Researcher: The target is a late competence development ComFB family protein from an unclassified Pseudoalteromonas: MSFYDDVHNYYEKLVTEEVIRQQLHQMYDSNLLADLCCTALNQLPPRYIRSDVDMAFYLSINEAEQMQNRAAAAIEVARSLISQRGTDAEYRQTPR

The starting nanobody, numbered sequentially along the chain, is: EVQLVESGGGLVQAGGSLRLSCVASGIIRHHYFLAWYRQPPGNERDWVATITISVISYADSVKGRFTVSRDNAKNTLYLQMNSLEPEDTATYYCWDLFGNIWGQGTLVTVSS

This is the structural model for those sequences.
């Protein structure tokens, strides 16, 4: 246990774990992967925690699932936006 | 400001082993996505391995031979490379996703 507290957004953890689960790190180069994660995080409400706190001990199973689902959904929107920029043959209206 | 410095590269014979280190400086207590890449001479940078808090993933070409690990107390990422082949010759880089920063690289040369 550290005497120093860092505050960070828990969605950073969830977004990066989803990237690995979907193997997106094999589909995008480093710059696009960073853009993907930034785009996804900007769609999520911040959930700040201290760095030495394991959120799994404090979330119900239902809450943990909902946060994971929100992170996955944010990733899918970000993937759509990245795919749109990567193809000249495709045009789209902004989803809403 | 975060900086990454790789070390441990060198010349090794095929079948040999080498351990690379990547030391991070600055405030990086939550390294949620760290990776090793390599760039063979005259080629583009290829993904090698990734480590998050709970998941480790490897490129097919290195599975079973390479092991990634980290020591958070030392802010150090490791790559243990065993059963090295000449095709593993490359400059090895570590990368931090959230900082989008690269180290300077460390050269690994595997001779037959």
């Amino acid at each position: 246990m550290s005497f120093y507290d860092d505050v960070h957004n828990y969605y950073e953890k969830l977004v990066t774990e989803e990237v690995i689960r979907q193997q997106l790190h094999q589909m995008y180069d480093s710059n696009l992967l960073a853009d993907l994660c930034c785009t996804a995080l900007n769609q999520l409400p911040p959930r700040y925690i201290r760095s030495d706190v394991d959120m799994a001990f404090y979330l119900s199973i239902n809450e943990a699932e909902q946060m994971q689902n929100r992170a996955a959904a944010a990733i899918e929107v970000a993937r759509s936006l990245i795919s749109q920029r990567g193809t000249d043959a495709e045009y789209r209206q902004t989803p809403r | 400001e975060v900086q990454l410095v790789e070390s441990g590269g060198g010349l090794v014979q095929a079948g040999g082993s080498l351990r690379l280190s990547c030391v991070a400086s600055g405030i990086i207590r939550h390294h949620y996505f760290l990776a090793w890449y390599r760039q063979p001479p005259g080629n583009e940078r290829d993904w090698v391995a990734t480590i998050t808090i709970s998941v480790i993933s490897y490129a097919d070409s290195v599975k079973g031979r390479f092991t990634v690990s980290r020591d958070n107390a030392k802010n150090t990422l490791y790559l243990q490379m065993n059963s090295l082949e000449p095709e593993d010759t490359a400059t090895y880089y570590c990368w931090d996703l959230f900082g989008n920063i690269w180290g300077q690289g460390t050269l690994v040369t595997v001779s037959s």

Modeller: Every structure and binding outcome here is predicted rather than measured.

Researcher: Is the nanobody with Y32G and S57G a predicted upgrade or downgrade?

Modeller: A downgrade, with no reliable pose. In CDR1, Y32 hydrogen-bonds to target H8 and lies against K13, while S57 in CDR2 only grazes the target. Glycines remove both side chains and may loosen the loops, but their effects can't be separated.

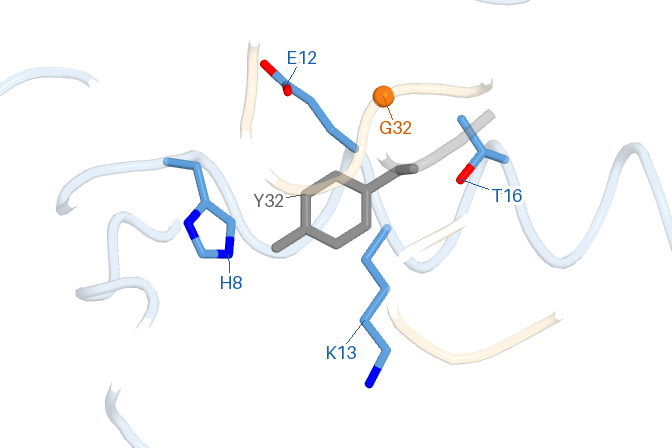
Y32G near target H8, E12, K13 and T16, with the old side chain gray, the new residue orange and the target blue. Each close-up shows one of several predicted models, with close polar atoms joined by dashes; a bond that most other predictions lack is treated as absent in the text.

Researcher: Is the target predicted to be bound less tightly after S54N and W95T?

Modeller: Yes, less tightly, and placement is uncertain. S54 in CDR2 hydrogen-bonds to target E17, and W95 in CDR3 covers target S30 and L33. Threonine offers much less surface, though either swap could be responsible.

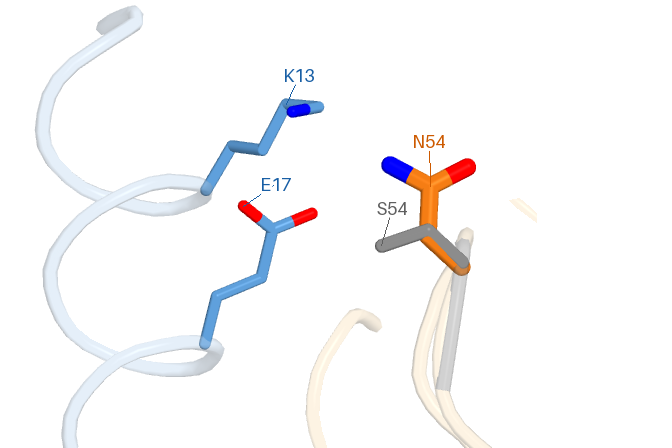
S54N laid onto the parent's pose, near target K13 and E17.

Researcher: What's F33T likely to do to binding?

Modeller: Likely diminish it, leaving no dependable pose. The binder's F33 nestles among target T16, V19, I20, H25 and L33. A small, polar threonine probably can't fill that largely hydrophobic patch.

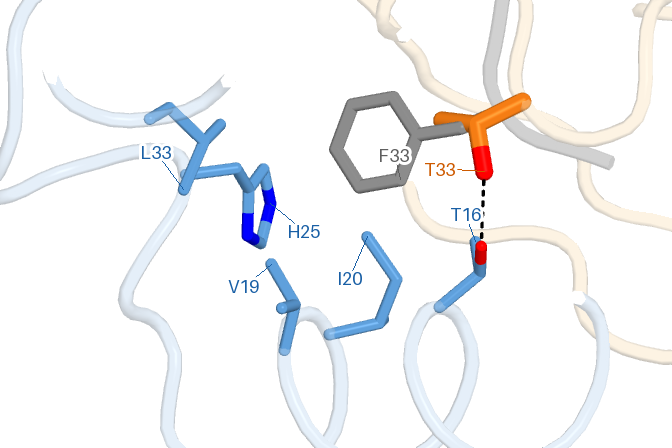
F33T beside target T16, V19, I20, H25 and L33.

Researcher: Is the candidate with Y32F and S57L a poorer predicted binder than the parent sequence?

Modeller: Yes, poorer, with no trustworthy pose. Phenylalanine can't keep tyrosine's hydrogen bond to target H8, and leucine adds bulk near target I20 and H25. This pair doesn't show which matters.

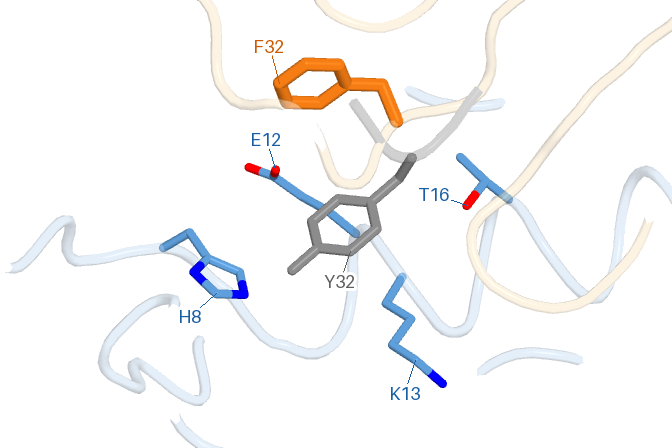
Y32F laid onto the parent's pose, near target H8, E12, K13 and T16.

Researcher: Do R29M and L97R make an expected upgrade or downgrade?

Modeller: A downgrade, again without a settled pose. R29 in CDR1 only brushes target Y4, but L97 in CDR3 rests on target L33, A34 and C37. A charge on that nonpolar surface is a plausible, unproven cause.

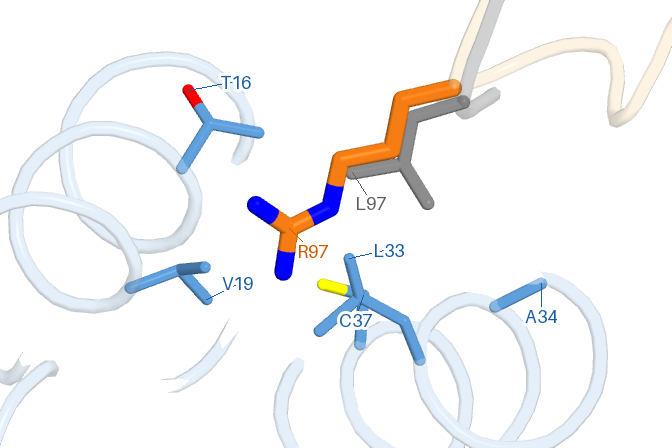
L97R laid onto the parent's pose, near target L33, A34 and C37.

Researcher: Should we expect looser binding after Y32S and F98N?

Modeller: Yes, looser, and the pose is unreliable. Y32 contacts target H8 and K13, while F98 in CDR3 contacts target E12, T16 and L41. Small polar replacements probably sacrifice packing. The starting sequence remains the parent.

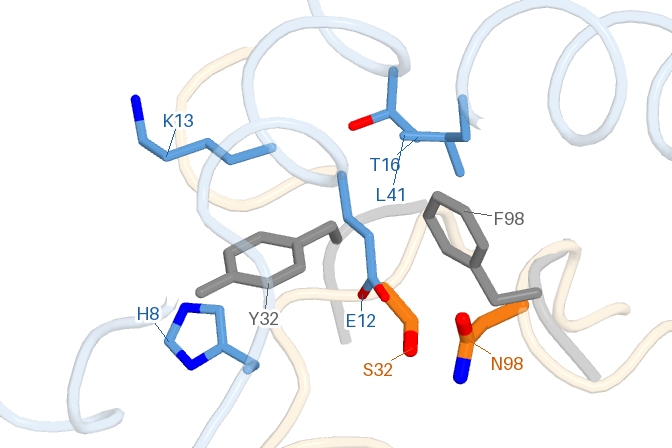
Y32S and F98N laid onto the parent's pose, near target H8, E12, K13, T16 and L41.

Researcher: What's F98L likely to do?

Modeller: Likely enhance binding. Leucine keeps target E12 and T16 but gives up L41. Hydrogen bonds appear from binder H30 to target H8 and from the binder's S54 backbone to target E17, so the smaller side chain may let the nanobody seat better. F98L carries forward.

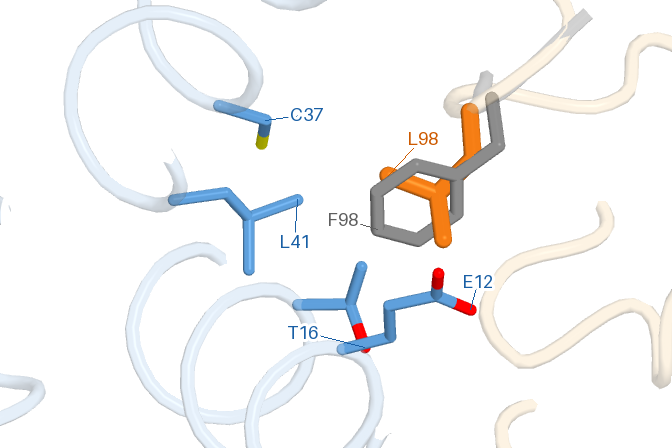
F98L beside target E12, T16, C37 and L41.

Researcher: Is the S57D candidate a poorer predicted binder than this parent sequence?

Modeller: No, a better one. Serine touches target I20, whereas aspartate hydrogen-bonds to target H25 and Q26. That polar pairing apparently outweighs losses elsewhere, including hydrogen bonds from binder S54 and N100. S57D stays.

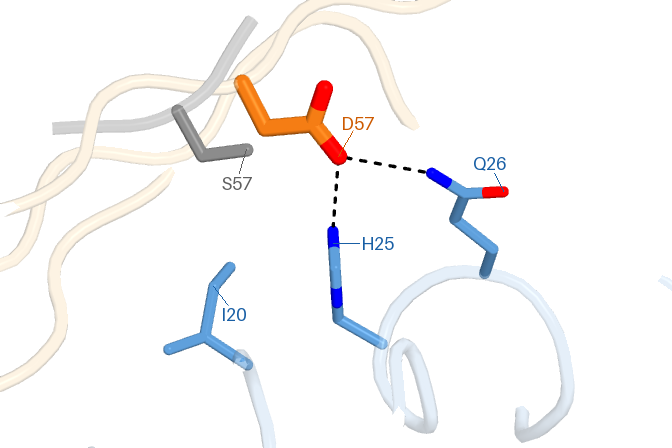
S57D beside target I20, H25 and Q26.

Researcher: Are T50V and I53D, both in CDR2, a predicted upgrade or downgrade?

Modeller: An upgrade. Valine replaces threonine's hydroxyl with a methyl, keeping target I20 and adding H25. Isoleucine only skims target E17, whereas aspartate forms a salt bridge with target K13, despite sitting near the target's acidic D52. Either could help, and both carry forward.

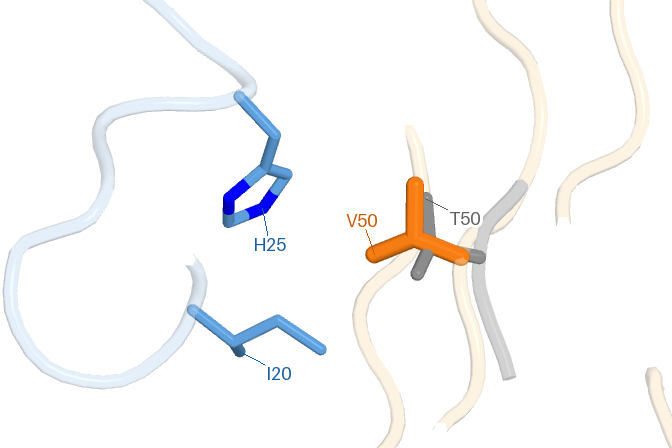
T50V beside target I20 and H25.

Researcher: Is binding predicted to be less tight after Y32W and D53E?

Modeller: No, about equally tight. Tryptophan adds target T16 but loses tyrosine's hydrogen bonds to target H8 and D52. Glutamate keeps the K13 salt bridge and avoids target D52. Gains and losses may cancel, and the parent sequence stands.

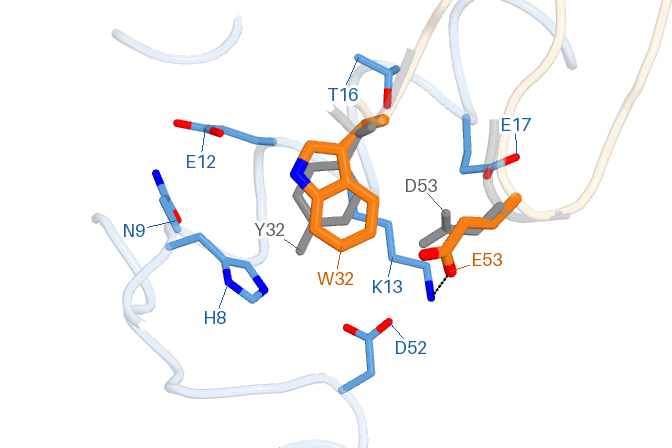
Y32W and D53E near target H8, E12, K13, T16 and D52.

Researcher: What are T52A and V55L likely to do?

Modeller: Likely enhance binding. In CDR2, alanine keeps threonine's contact with target E17 but releases I20, while leucine extends valine's reach from I20 to E17 too. Binder D53 now sits near target E17 instead of D52. The loop may fit better overall, and both swaps are kept.

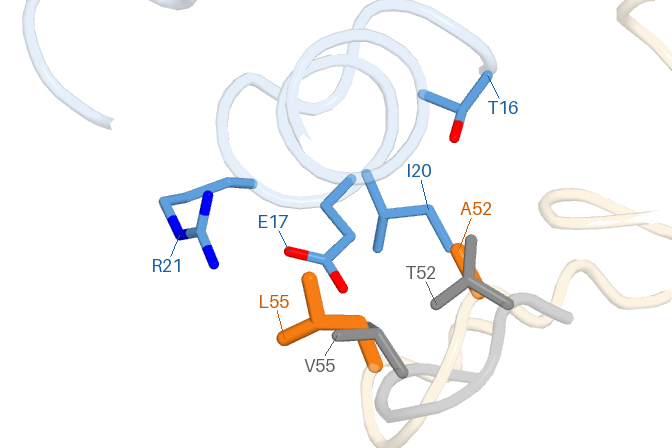
T52A and V55L near target T16, E17, I20 and R21.

Researcher: Is Y32F alone a poorer predicted binder than the parent sequence?

Modeller: No, an equivalent one. The hydrogen bonds to target H8 and D52 vanish, but the ring still lies against H8, E12 and K13. The hydroxyl seems dispensable in this background. The parent keeps tyrosine.

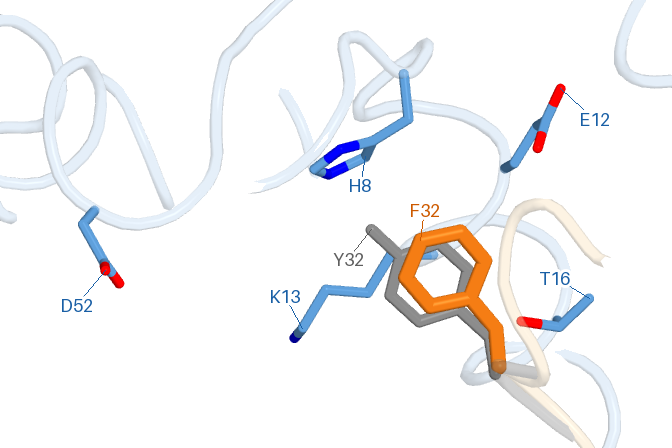
Y32F beside target H8, E12, K13, T16 and D52.

Researcher: Is A52P an expected upgrade or downgrade?

Modeller: A downgrade. Proline touches target I20 instead of E17. Binder L55 also loses E17, and binder Y32 stops packing against target D52. Proline's rigid backbone may distort CDR2, so alanine stays.

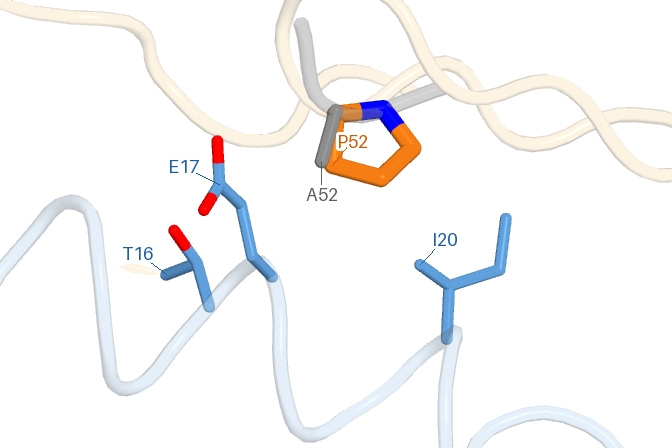
A52P beside target T16, E17 and I20.

Researcher: Is the target predicted to be held less tightly after L55K and L98H?

Modeller: Yes, less tightly. Lysine still lies along target E17 and I20, without a salt bridge. Histidine trades leucine's packing on target E12 and T16 for a hydrogen bond to E12. CDR1 gains contacts with target D5, but lost nonpolar surface may matter more.

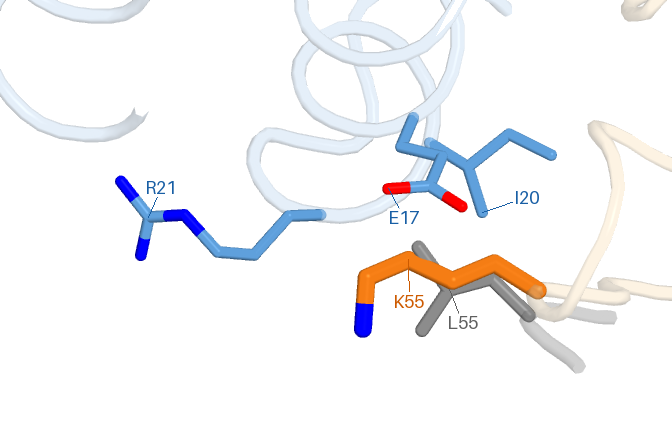
L55K beside target E17, I20 and R21.

Researcher: What are Y32F and L98F together likely to do?

Modeller: Likely diminish binding. F32 loses tyrosine's hydrogen bonds and adds target T16, while F98 regains target L41. Since Y32F alone is neutral and F98L helps, position 98 is the likelier cause, although its contacts don't explain why.

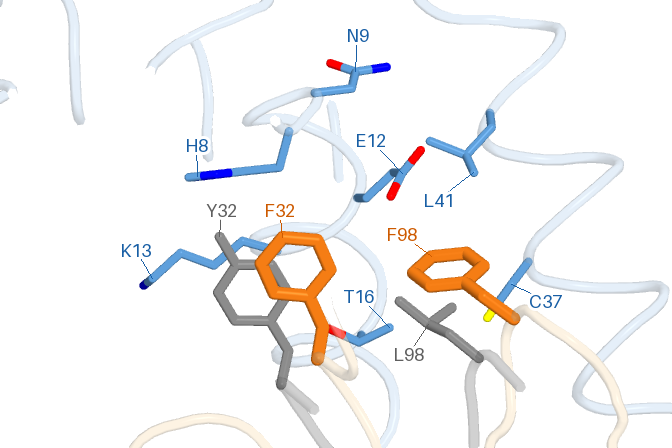
Y32F and L98F near target H8, E12, K13, T16 and L41.

Researcher: Is the candidate with L55F and L97Q a poorer predicted binder than the parent sequence?

Modeller: Yes, far poorer. Phenylalanine keeps target I20 but loses E17. Glutamine keeps target C37 and hydrogen-bonds to T16, but leaves L33. Binder H30 also loses target H8. As with L97R, polarity at 97 is suspect, though neither swap is isolated.

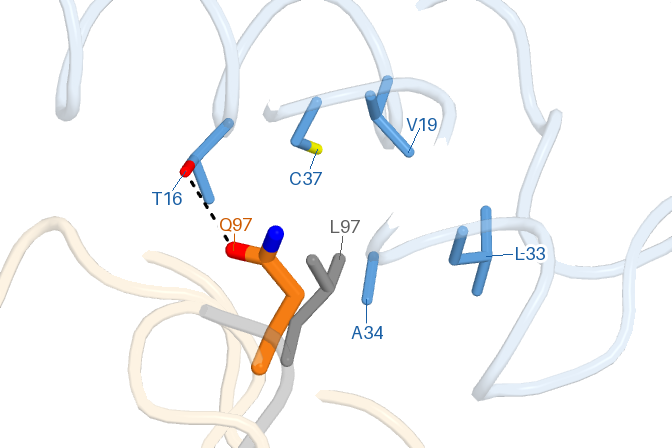
L97Q beside target T16, V19, L33, A34 and C37.

Researcher: Which sequence is best overall?

Modeller: The one carrying T50V, T52A, I53D, V55L, S57D and F98L, with a confidently modelled interface and far better predicted binding than the start: EVQLVESGGGLVQAGGSLRLSCVASGIIRHHYFLAWYRQPPGNERDWVAVIADSLIDYADSVKGRFTVSRDNAKNTLYLQMNSLEPEDTATYYCWDLLGNIWGQGTLVTVSS

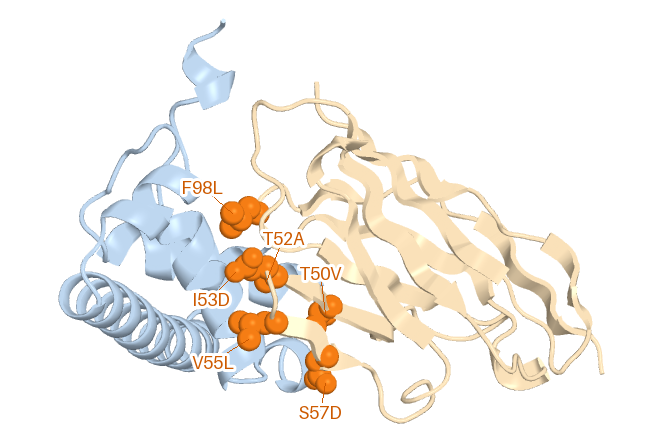
The final complex, with the target pale blue, the binder pale orange and the changed side chains as orange spheres.

Researcher: What does this target want from a binder?

Modeller: The predictions favor nonpolar side chains against its helices: binder F33 on target T16, V19 and I20, V50 and L55 on I20, and W95 and L97 on L33. Leucine suits binder position 98 better than phenylalanine, and an aromatic ring suits 32, beside target H8 and K13. Framework W47 and W102 also contact the target throughout the move from starting interface to final one.

Around that core, they favor acidic binder residues with partners: 53 facing target K13, and D57 facing target H25 and Q26. They argue against threonine at binder position 33 and proline at 52. More tentatively, since the evidence comes from paired swaps, avoid shrinking 32 or 95, or putting polar residues at 97 or 98.